The target is a response regulator receiver domain-containing protein from Mesonia, with this sequence: MKICIIDDDKIYQLLMRKLISKIDANITVKVFCNGEDAFNFYKENTCTSEIILLDINMPKMNGWKFLDNIEEKKFKNSKIYLTTSSIAYSDKEKAKKYSIIEDYLVKPLTKEKIRELIKPYII

The binder is a nanobody (VHH) that starts as: QLQLVESGGGLVQAGGSLRLSCTASGSTDFMGWFRQGPGKEREFVAVIDVEDGDTYYVDSVKGRFTISRDNAKNTLYLQMNSLKSEDTAVYYCAANDDEEGGFYYWGKGTRVTVSS

The two are predicted to dock like this:
């Protein structure tokens, strides 16, 4: 299986890649450091990642703008989770308006939460 | 609870060197240094993966700072060379265990002052 992380926080990405590898070394992790690079990639390519962890607050193209501009058909086999470092009620309510969003998650994710997300794909 | 104790801070002239130490009371997956300058938010400085020894640095310290670890002593080091006034901050040791995807354990900090 493949997990995509779209997040400008390089330390978060490092920790997440290492944590995922410790859970299951066969999981492939794809990373983008901003929404614009991810958007440009997925204009030309269908998403092959089963899980996308999408940060809300990024430079250039934030998580909301990314969701507004993508072609949803390219992500039909993907579960997209919004991630944030803090709980904002307005962001949680806004996320409900996007049918493509599976859930809203607070960073950092625990090992147990990651196991929960990947469980349907590795058994 | 994992305990982190920093030492080695002090007053140093620009261009000088200083070595910080941090001893951990238990097992860690990642250890790192963060700093908080006067009136600024805490920022990342350097991190080491305890298992494979991979290191990562913020661009402003690359080539000047070296993070390292003594596994036998469970001690993290930050060698700071060619110090600048901009390096003045409280330096925090931070650690992660394998249960979390972020840094949850923090030392109380050690102050570094770089005088011109």
């Amino acid at each position: 299986m493949k997990i995509c992380i779209i997040d400008d926080d390089k330390i978060y990405q490092l920790l997440m890649r290492k944590l995922i590898s410790k859970i299951d070394a066969n999981i492939t992790v794809k990373v983008f450091c901003n929404g614009e690079d991810a958007f440009n990639f997925y204009k030309e390519n269908t998403c092959t990642s089963e899980i996308i962890l999408l940060d809300i607050n990024m430079p250039k193209m934030n998580g909301w703008k990314f969701l507004d501009n993508i072609e949803e058909k390219k992500f039909k086999n993907s579960k997209i989770y919004l991630t944030t470092s803090s709980i904002a009620y307005s962001d949680k309510e806004k996320a409900k308006k996007y049918s493509i969003i599976e859930d809203y998650l607070v960073k950092p994710l625990t090992k147990e939460k990651i196991r929960e997300l990947i469980k349907p794909y590795i058994i | 609870q994992l305990q982190l104790v920093e030492s080695g801070g002090g007053l140093v002239q620009a261009g000088g060197s200083l070595r910080l130490s941090c001893t951990a009371s238990g097992s860690t997956d990642f250890m790192g240094w963060f700093r908080q300058g006067p009136g600024k938010e805490r920022e990342f400085v350097a991190v080491i993966d305890v298992e494979d020894g991979d290191t990562y640095y913020v661009d402003s310290v690359k080539g000047r700072f070296t993070i390292s670890r003594d596994n036998a002593k469970n001690t993290l080091y930050l060698q700071m060379n060619s110090l600048k006034s901009e390096d003045t901050a409280v330096y925090y040791c931070a650690a992660n265990d394998d249960e979390e995807g972020g840094f949850y354990y923090w030392g109380k900090g050690t102050r570094v002052t770089v005088s011109s």

The site on the target combines helical residues I11, Y12, L14, L15, M16, K18, L19, K22 and K111 with the loop residues P108, L109 and T110. Numbering runs sequentially along each chain and follows no antibody scheme. All structures and binding outcomes described here are computed predictions, not measurements. Each variant is built on the current lead, the best design so far, and compared with it. At first that is the starting nanobody, which cannot be placed reliably on the target.

Here G102→R, in the binder's third antigen-binding loop (CDR3), keeps predicted binding steady. A long, positive side chain replaces glycine, but neither version docks convincingly, so there are no contacts to compare.

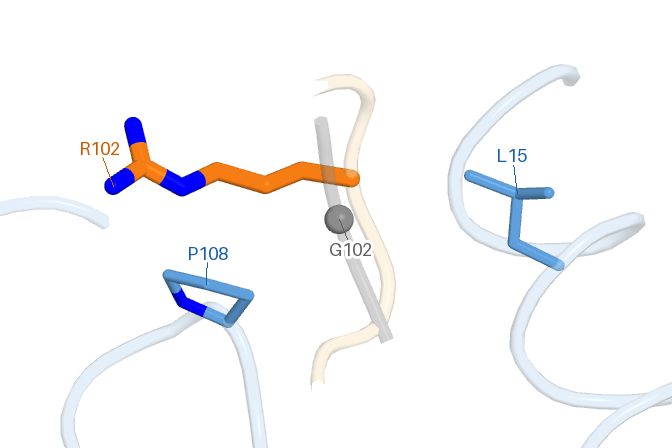
G102→R near target L15 and P108, with the old side chain in gray, the new one in orange and target residues in blue. Dashes in these pictures mark polar contacts in a single prediction; the description keeps to bonds found in a majority of the models.

Adding Y56→M to the binder should make binding no different. A flexible thioether replaces an aromatic ring just past the second binding loop, and the binder's placement remains uncertain.

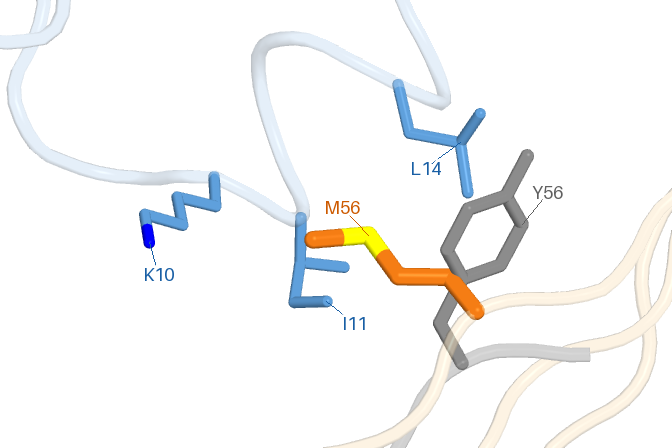
Y56→M with target K10, I11 and L14.

In the G101→Y + Y104→M variant, predicted recognition of the target is about equal to that of the current lead. CDR3 gains a ring at one position and loses one at another, still without settling into a definite binding mode.

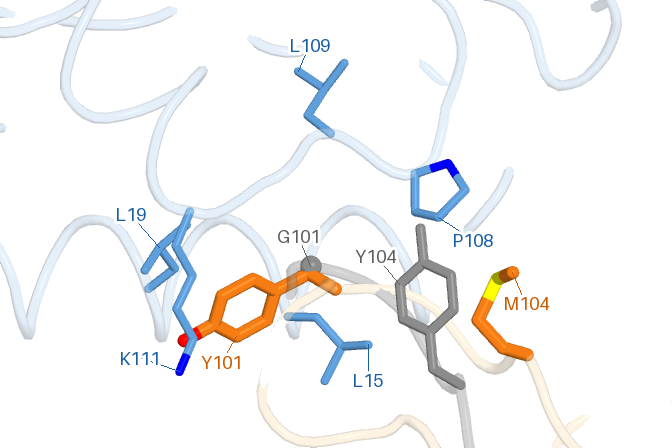
G101→Y + Y104→M with target L15, L19, P108, L109 and K111.

The paired change D52→E + G101→K loosens the binder's modelled hold on the target. It lengthens an acidic side chain in the second loop and adds a positive charge to CDR3. Neither structure is reliable enough to explain the loss, and the starting nanobody remains the current lead.

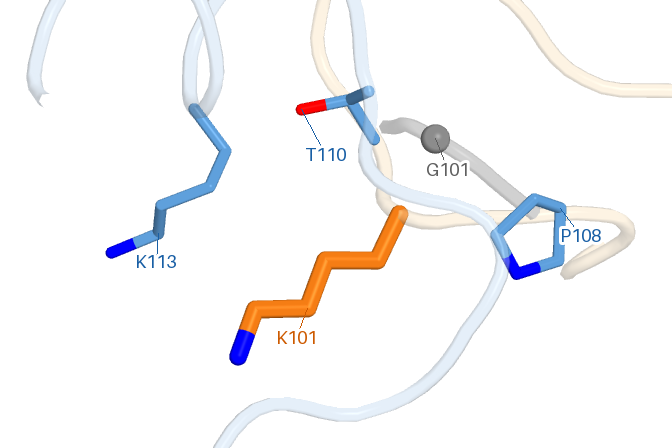
G101→K with target P108, T110 and K113, the old binder laid onto the new pose.

G101→A is likely an improvement. The binder now has a defined position, in which A101 nestles against target Y12, L15 and M16 and forms a backbone-to-backbone hydrogen bond with target L109. The methyl group appears to suit a small hydrophobic hollow. Alanine also has fewer backbone conformations than glycine, which may help hold the loop in place. This variant becomes the current lead.

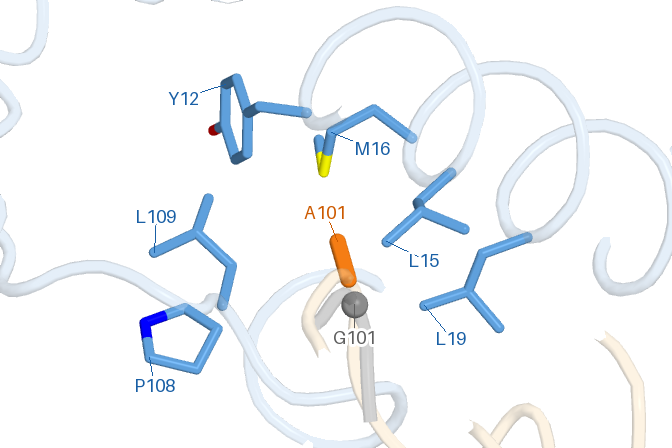
G101→A with target Y12, L15, M16, L19, P108 and L109.

With E100→I + G102→R in place, predicted binding rises sharply. Binder E100 lay against target T110 alone, whereas I100 covers both P108 and T110. R102 rests on target P108, where glycine only grazed that residue and L15. Elsewhere, binder D29 and E99 gain packing against target K18 and K111 respectively, while binder D98 loses its salt bridge to K111.

Better coverage of the nonpolar proline ring is a plausible cause. The credit cannot be divided, however, because G102→R was tried alone only before the binder had a defined position. Both changes join G101→A in the current lead.

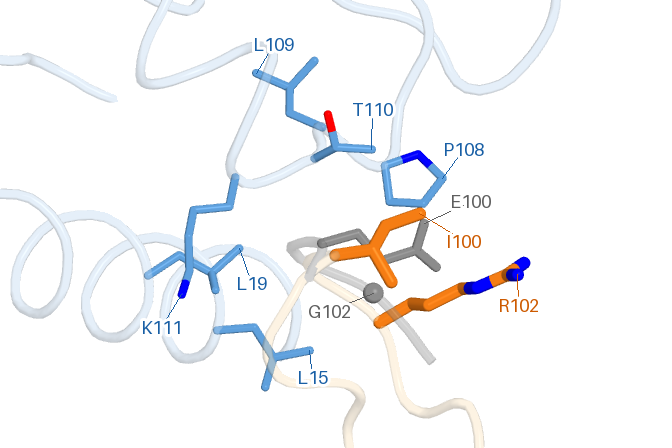
E100→I + G102→R with target L15, L19 and P108 through K111.

Here D98→I lowers predicted binding. The aspartate only brushed target L19 and K111, while isoleucine presses against L15, K18 and L19, and binder E51 gains a salt bridge to target K22. In exchange, binder D29 loses its packing on target K18, and binder A101 its packing on target L15. The new contacts seem to come at the expense of more useful ones.

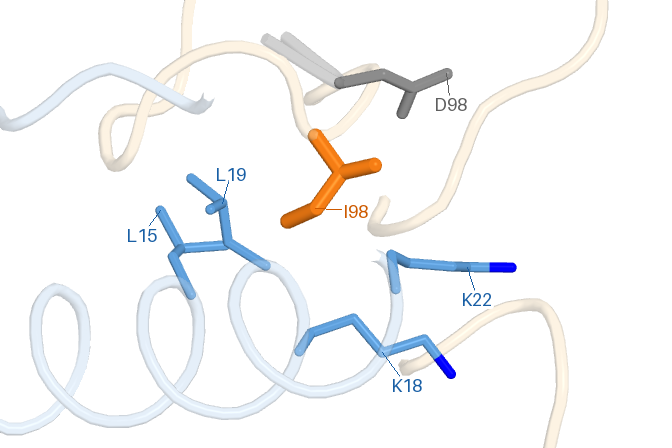
D98→I with target L15, K18, L19 and K22.

Adding D98→F to the binder should make binding weaker. The ring lies against target K18 and K22, and binder E51 again pairs with K22. Binder D29 loses its contacts with both lysines, and binder E99 no longer packs against target K111. Both hydrophobic replacements disturb D29, which suggests that extra bulk here upsets the surrounding interface. D98 stays.

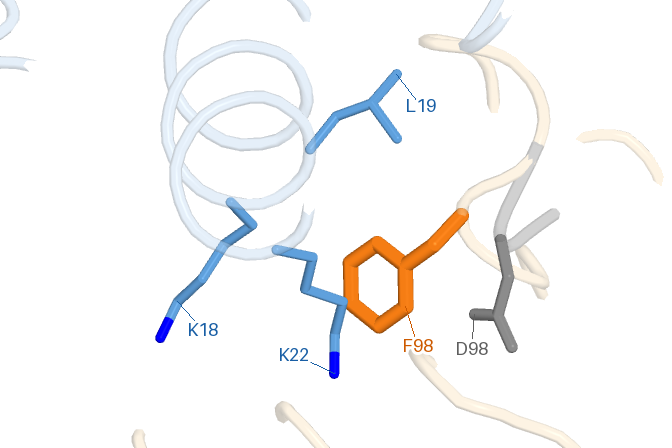
D98→F with target K18, L19 and K22.

In the Y56→L variant, computed recognition of the target matches that of the current lead. Tyrosine leans on target L14, whereas leucine only skims K10 and I11. Losing the ring's contact has little apparent cost, so it probably contributes little. The change is not kept.

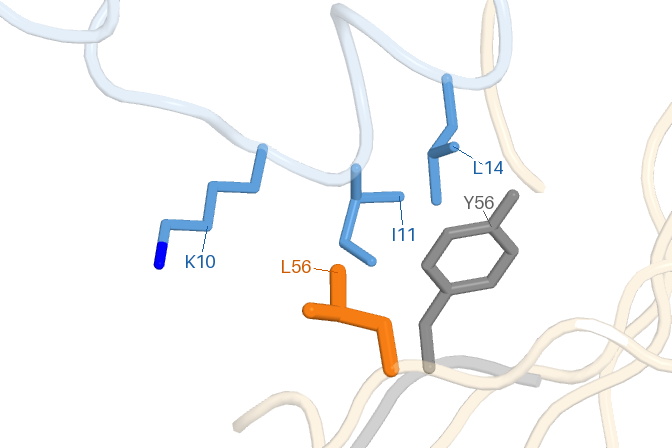
Y56→L with target K10, I11 and L14.

The change Y56→M, now made in a docked binder, leaves the modelled hold neither tighter nor looser. Methionine trades the contact with target L14 for packing against K10 and I11. Three different side chains thus fare alike, as one would expect at a tolerant edge of the interface, and the current lead retains tyrosine.

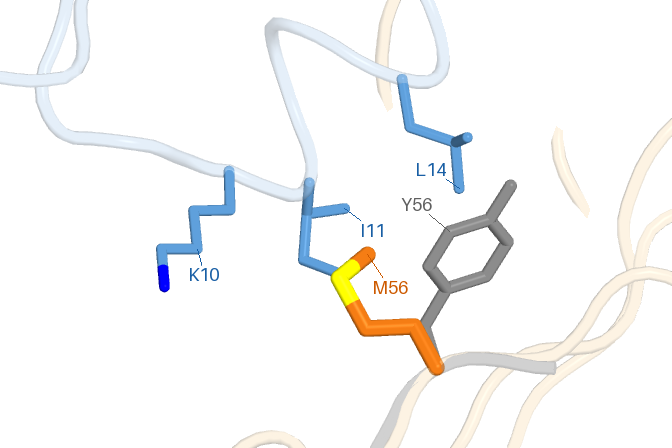
Y56→M alongside target K10, I11 and L14.

I100→R is likely a wash. Arginine contacts target P108 and T110 just as isoleucine does, although binder E99 loses its packing against target K111. The hydrocarbon stem of arginine may stand in for isoleucine, so this position need not be strictly hydrophobic. I100 stays.

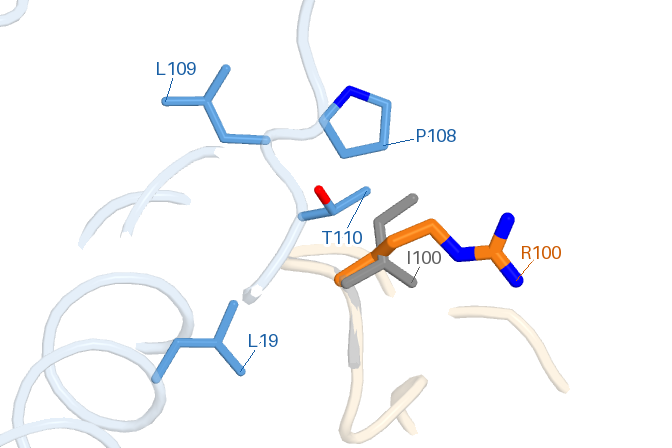
I100→R with target L19, P108, L109 and T110.

With E99→Q + I100→Y in place, predicted binding falls steeply. Tyrosine still meets target P108 and T110. Glutamine keeps the backbone hydrogen bond to target K111 but loses the packing and, being neutral, the salt bridge.

Other contacts shift too. Binder D29 leaves target K18 and K22 for K111, binder F30 moves from target L14 to L19, and binder D49 gains packing on target K18. The missing charge, the larger ring or both could drive this rearrangement, and neither change is kept.

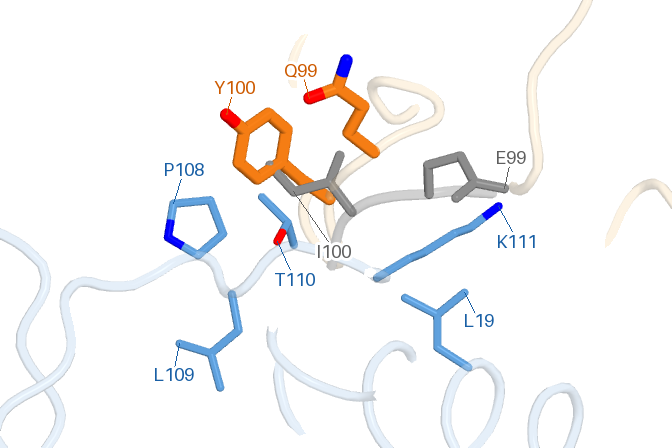
E99→Q + I100→Y with target L19 and P108 through K111.

Here Y104→G raises predicted binding. Neither residue makes a lasting contact with the target, and the only difference elsewhere is that binder E99 loses its packing against target K111. The contacts therefore do not explain the gain, though glycine may let CDR3 adopt its bound shape more easily. The change is carried into the current lead.

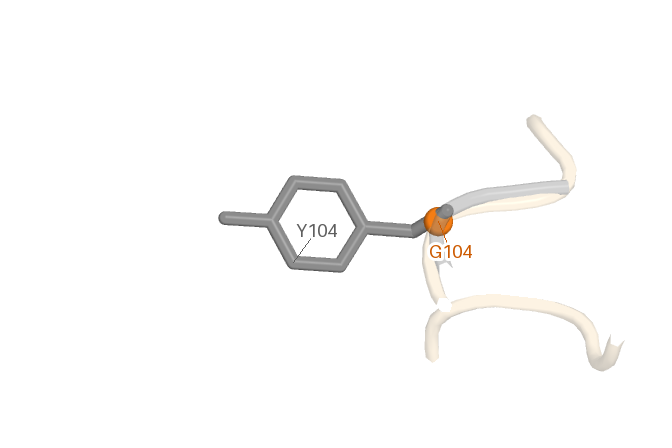
Y104→G, with no target residue close enough to be drawn.

Adding I100→Y to the binder is expected to make binding weaker. Both side chains sit on target P108 and T110, so no lost contact accounts for the result. A broad, rigid ring may fit this loop surface less well than isoleucine or flexible arginine. Tyrosine may therefore have contributed to the earlier loss with E99→Q.

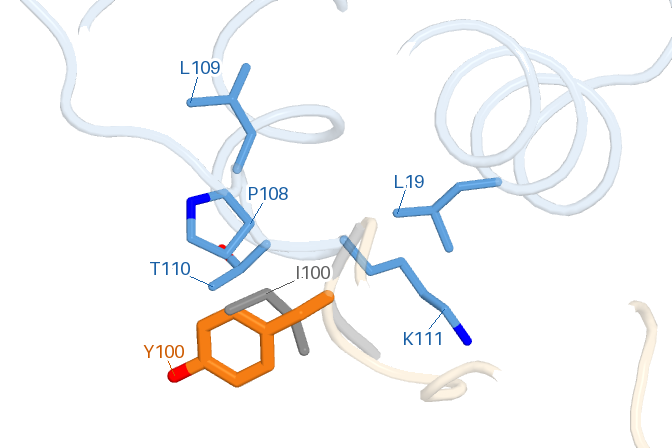
I100→Y with target L19 and P108 through K111.

In the I100→E + A101→P variant, predicted recognition of the target is poorer than in the current lead. Glutamate keeps the contacts with target P108 and T110. Proline touches target L19 and P108 in addition to Y12, L15 and M16, and binder D29 gains packing on target K22.

Proline has no amide hydrogen to donate, however, and the backbone hydrogen bond to target L109 disappears. That is a plausible cost, but it cannot be separated from the return of glutamate at position 100.

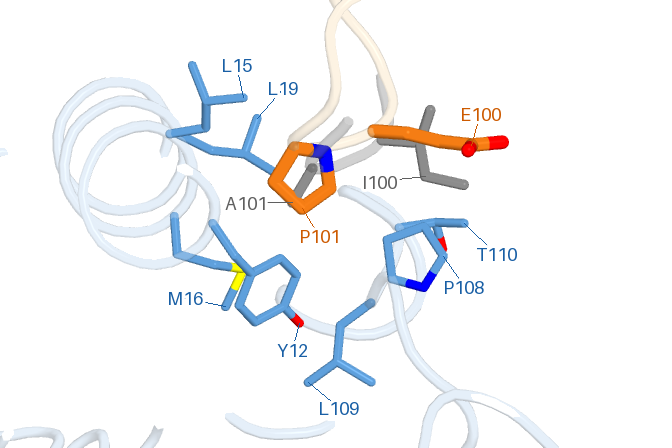
I100→E + A101→P with target Y12, L15, M16, L19 and P108 through T110.

The change I100→W makes the binder's computed hold on the target looser. Tryptophan reaches the same target residues, P108 and T110, and finds no new partner for its larger surface. Taken with tyrosine, it suggests that large aromatic rings are a poor match here. Isoleucine is retained.

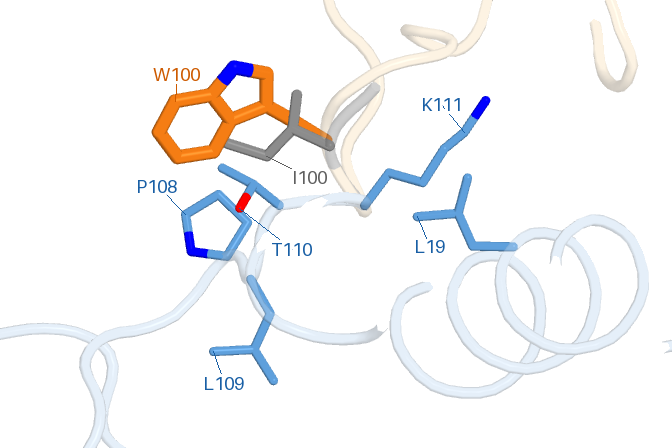
I100→W with target L19 and P108 through K111.

F103→I likely makes no difference. Phenylalanine spans target I11 and L15, while isoleucine reaches only I11. A smaller hydrophobic group seems sufficient, perhaps because binder F30, N96 and A101 also cover target L15. The current lead keeps F103.

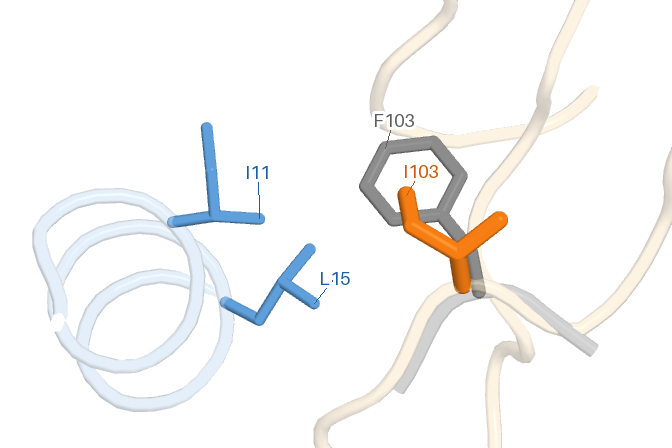
F103→I with target I11 and L15.

With A101→F in place, predicted binding falls a long way. The residue keeps its hydrogen bond to target L109 and its contacts with Y12 and M16, but leaves L15 and extends to L19, L109, T110, K111 and I114. Binder D29, F30 and N96 lose their packing on target K18, L14 and L15 respectively. F30 moves to target L19, and binder D29 and D49 form new salt bridges to target K111 and K22.

The ring seems too large to fit without shifting the binder across the helix. A residue can thus gain partners while the interface as a whole suffers.

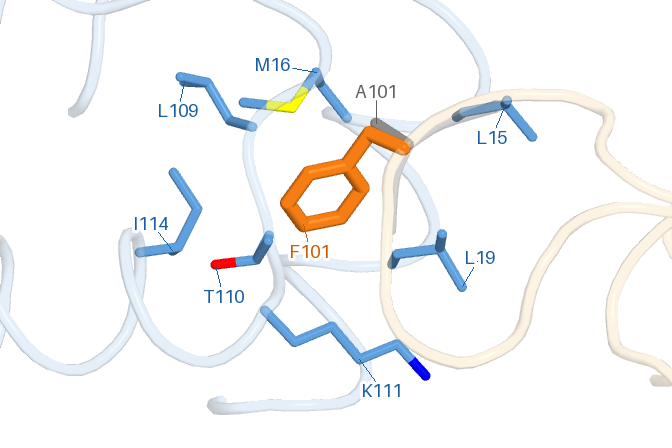
A101→F with target L15, M16, L19, L109, T110, K111 and I114.

The best design overall carries E100→I + G101→A + G102→R + Y104→G. It has a confidently modelled interface and is predicted to bind far better than the starting nanobody. Its sequence is: QLQLVESGGGLVQAGGSLRLSCTASGSTDFMGWFRQGPGKEREFVAVIDVEDGDTYYVDSVKGRFTISRDNAKNTLYLQMNSLKSEDTAVYYCAANDDEIARFGYWGKGTRVTVSS

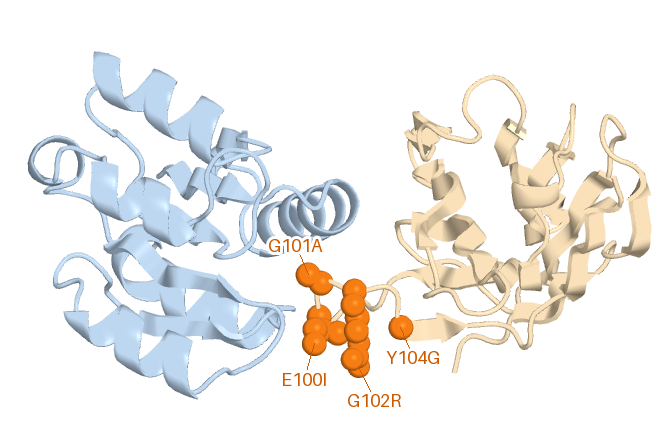
The final complex, with the target in pale blue, the binder in pale orange and the side chains that differ from the start as orange spheres.

Against this target, the predictions favor a CDR3 that runs along target P108 to K111, secured by backbone hydrogen bonds from binder positions 99 and 101. Position 101 does best with alanine, which fits against target Y12, L15 and M16 while keeping its amide hydrogen. Position 100 takes isoleucine, or about equally arginine, over target P108 and T110. Binder R102 also covers P108, and E99 pairs with target K111, although the benefit of neither is isolated. Glycine is preferred to tyrosine at binder position 104, despite making no steady contact.

Along the target's helix, the favored design covers I11, L14 and L15 with binder F30, F44, V47, Y56, N96 and F103, and meets target K22 and K18 with the acidic D29 and D49. Positions 56 and 103 tolerate the other hydrophobic side chains tried. The predictions argue against large aromatics at 100, phenylalanine at 101 and bulky hydrophobic groups at 98. Less certainly, since each came with a second change, they also disfavor proline or lysine at 101 and loss of the charge at 99.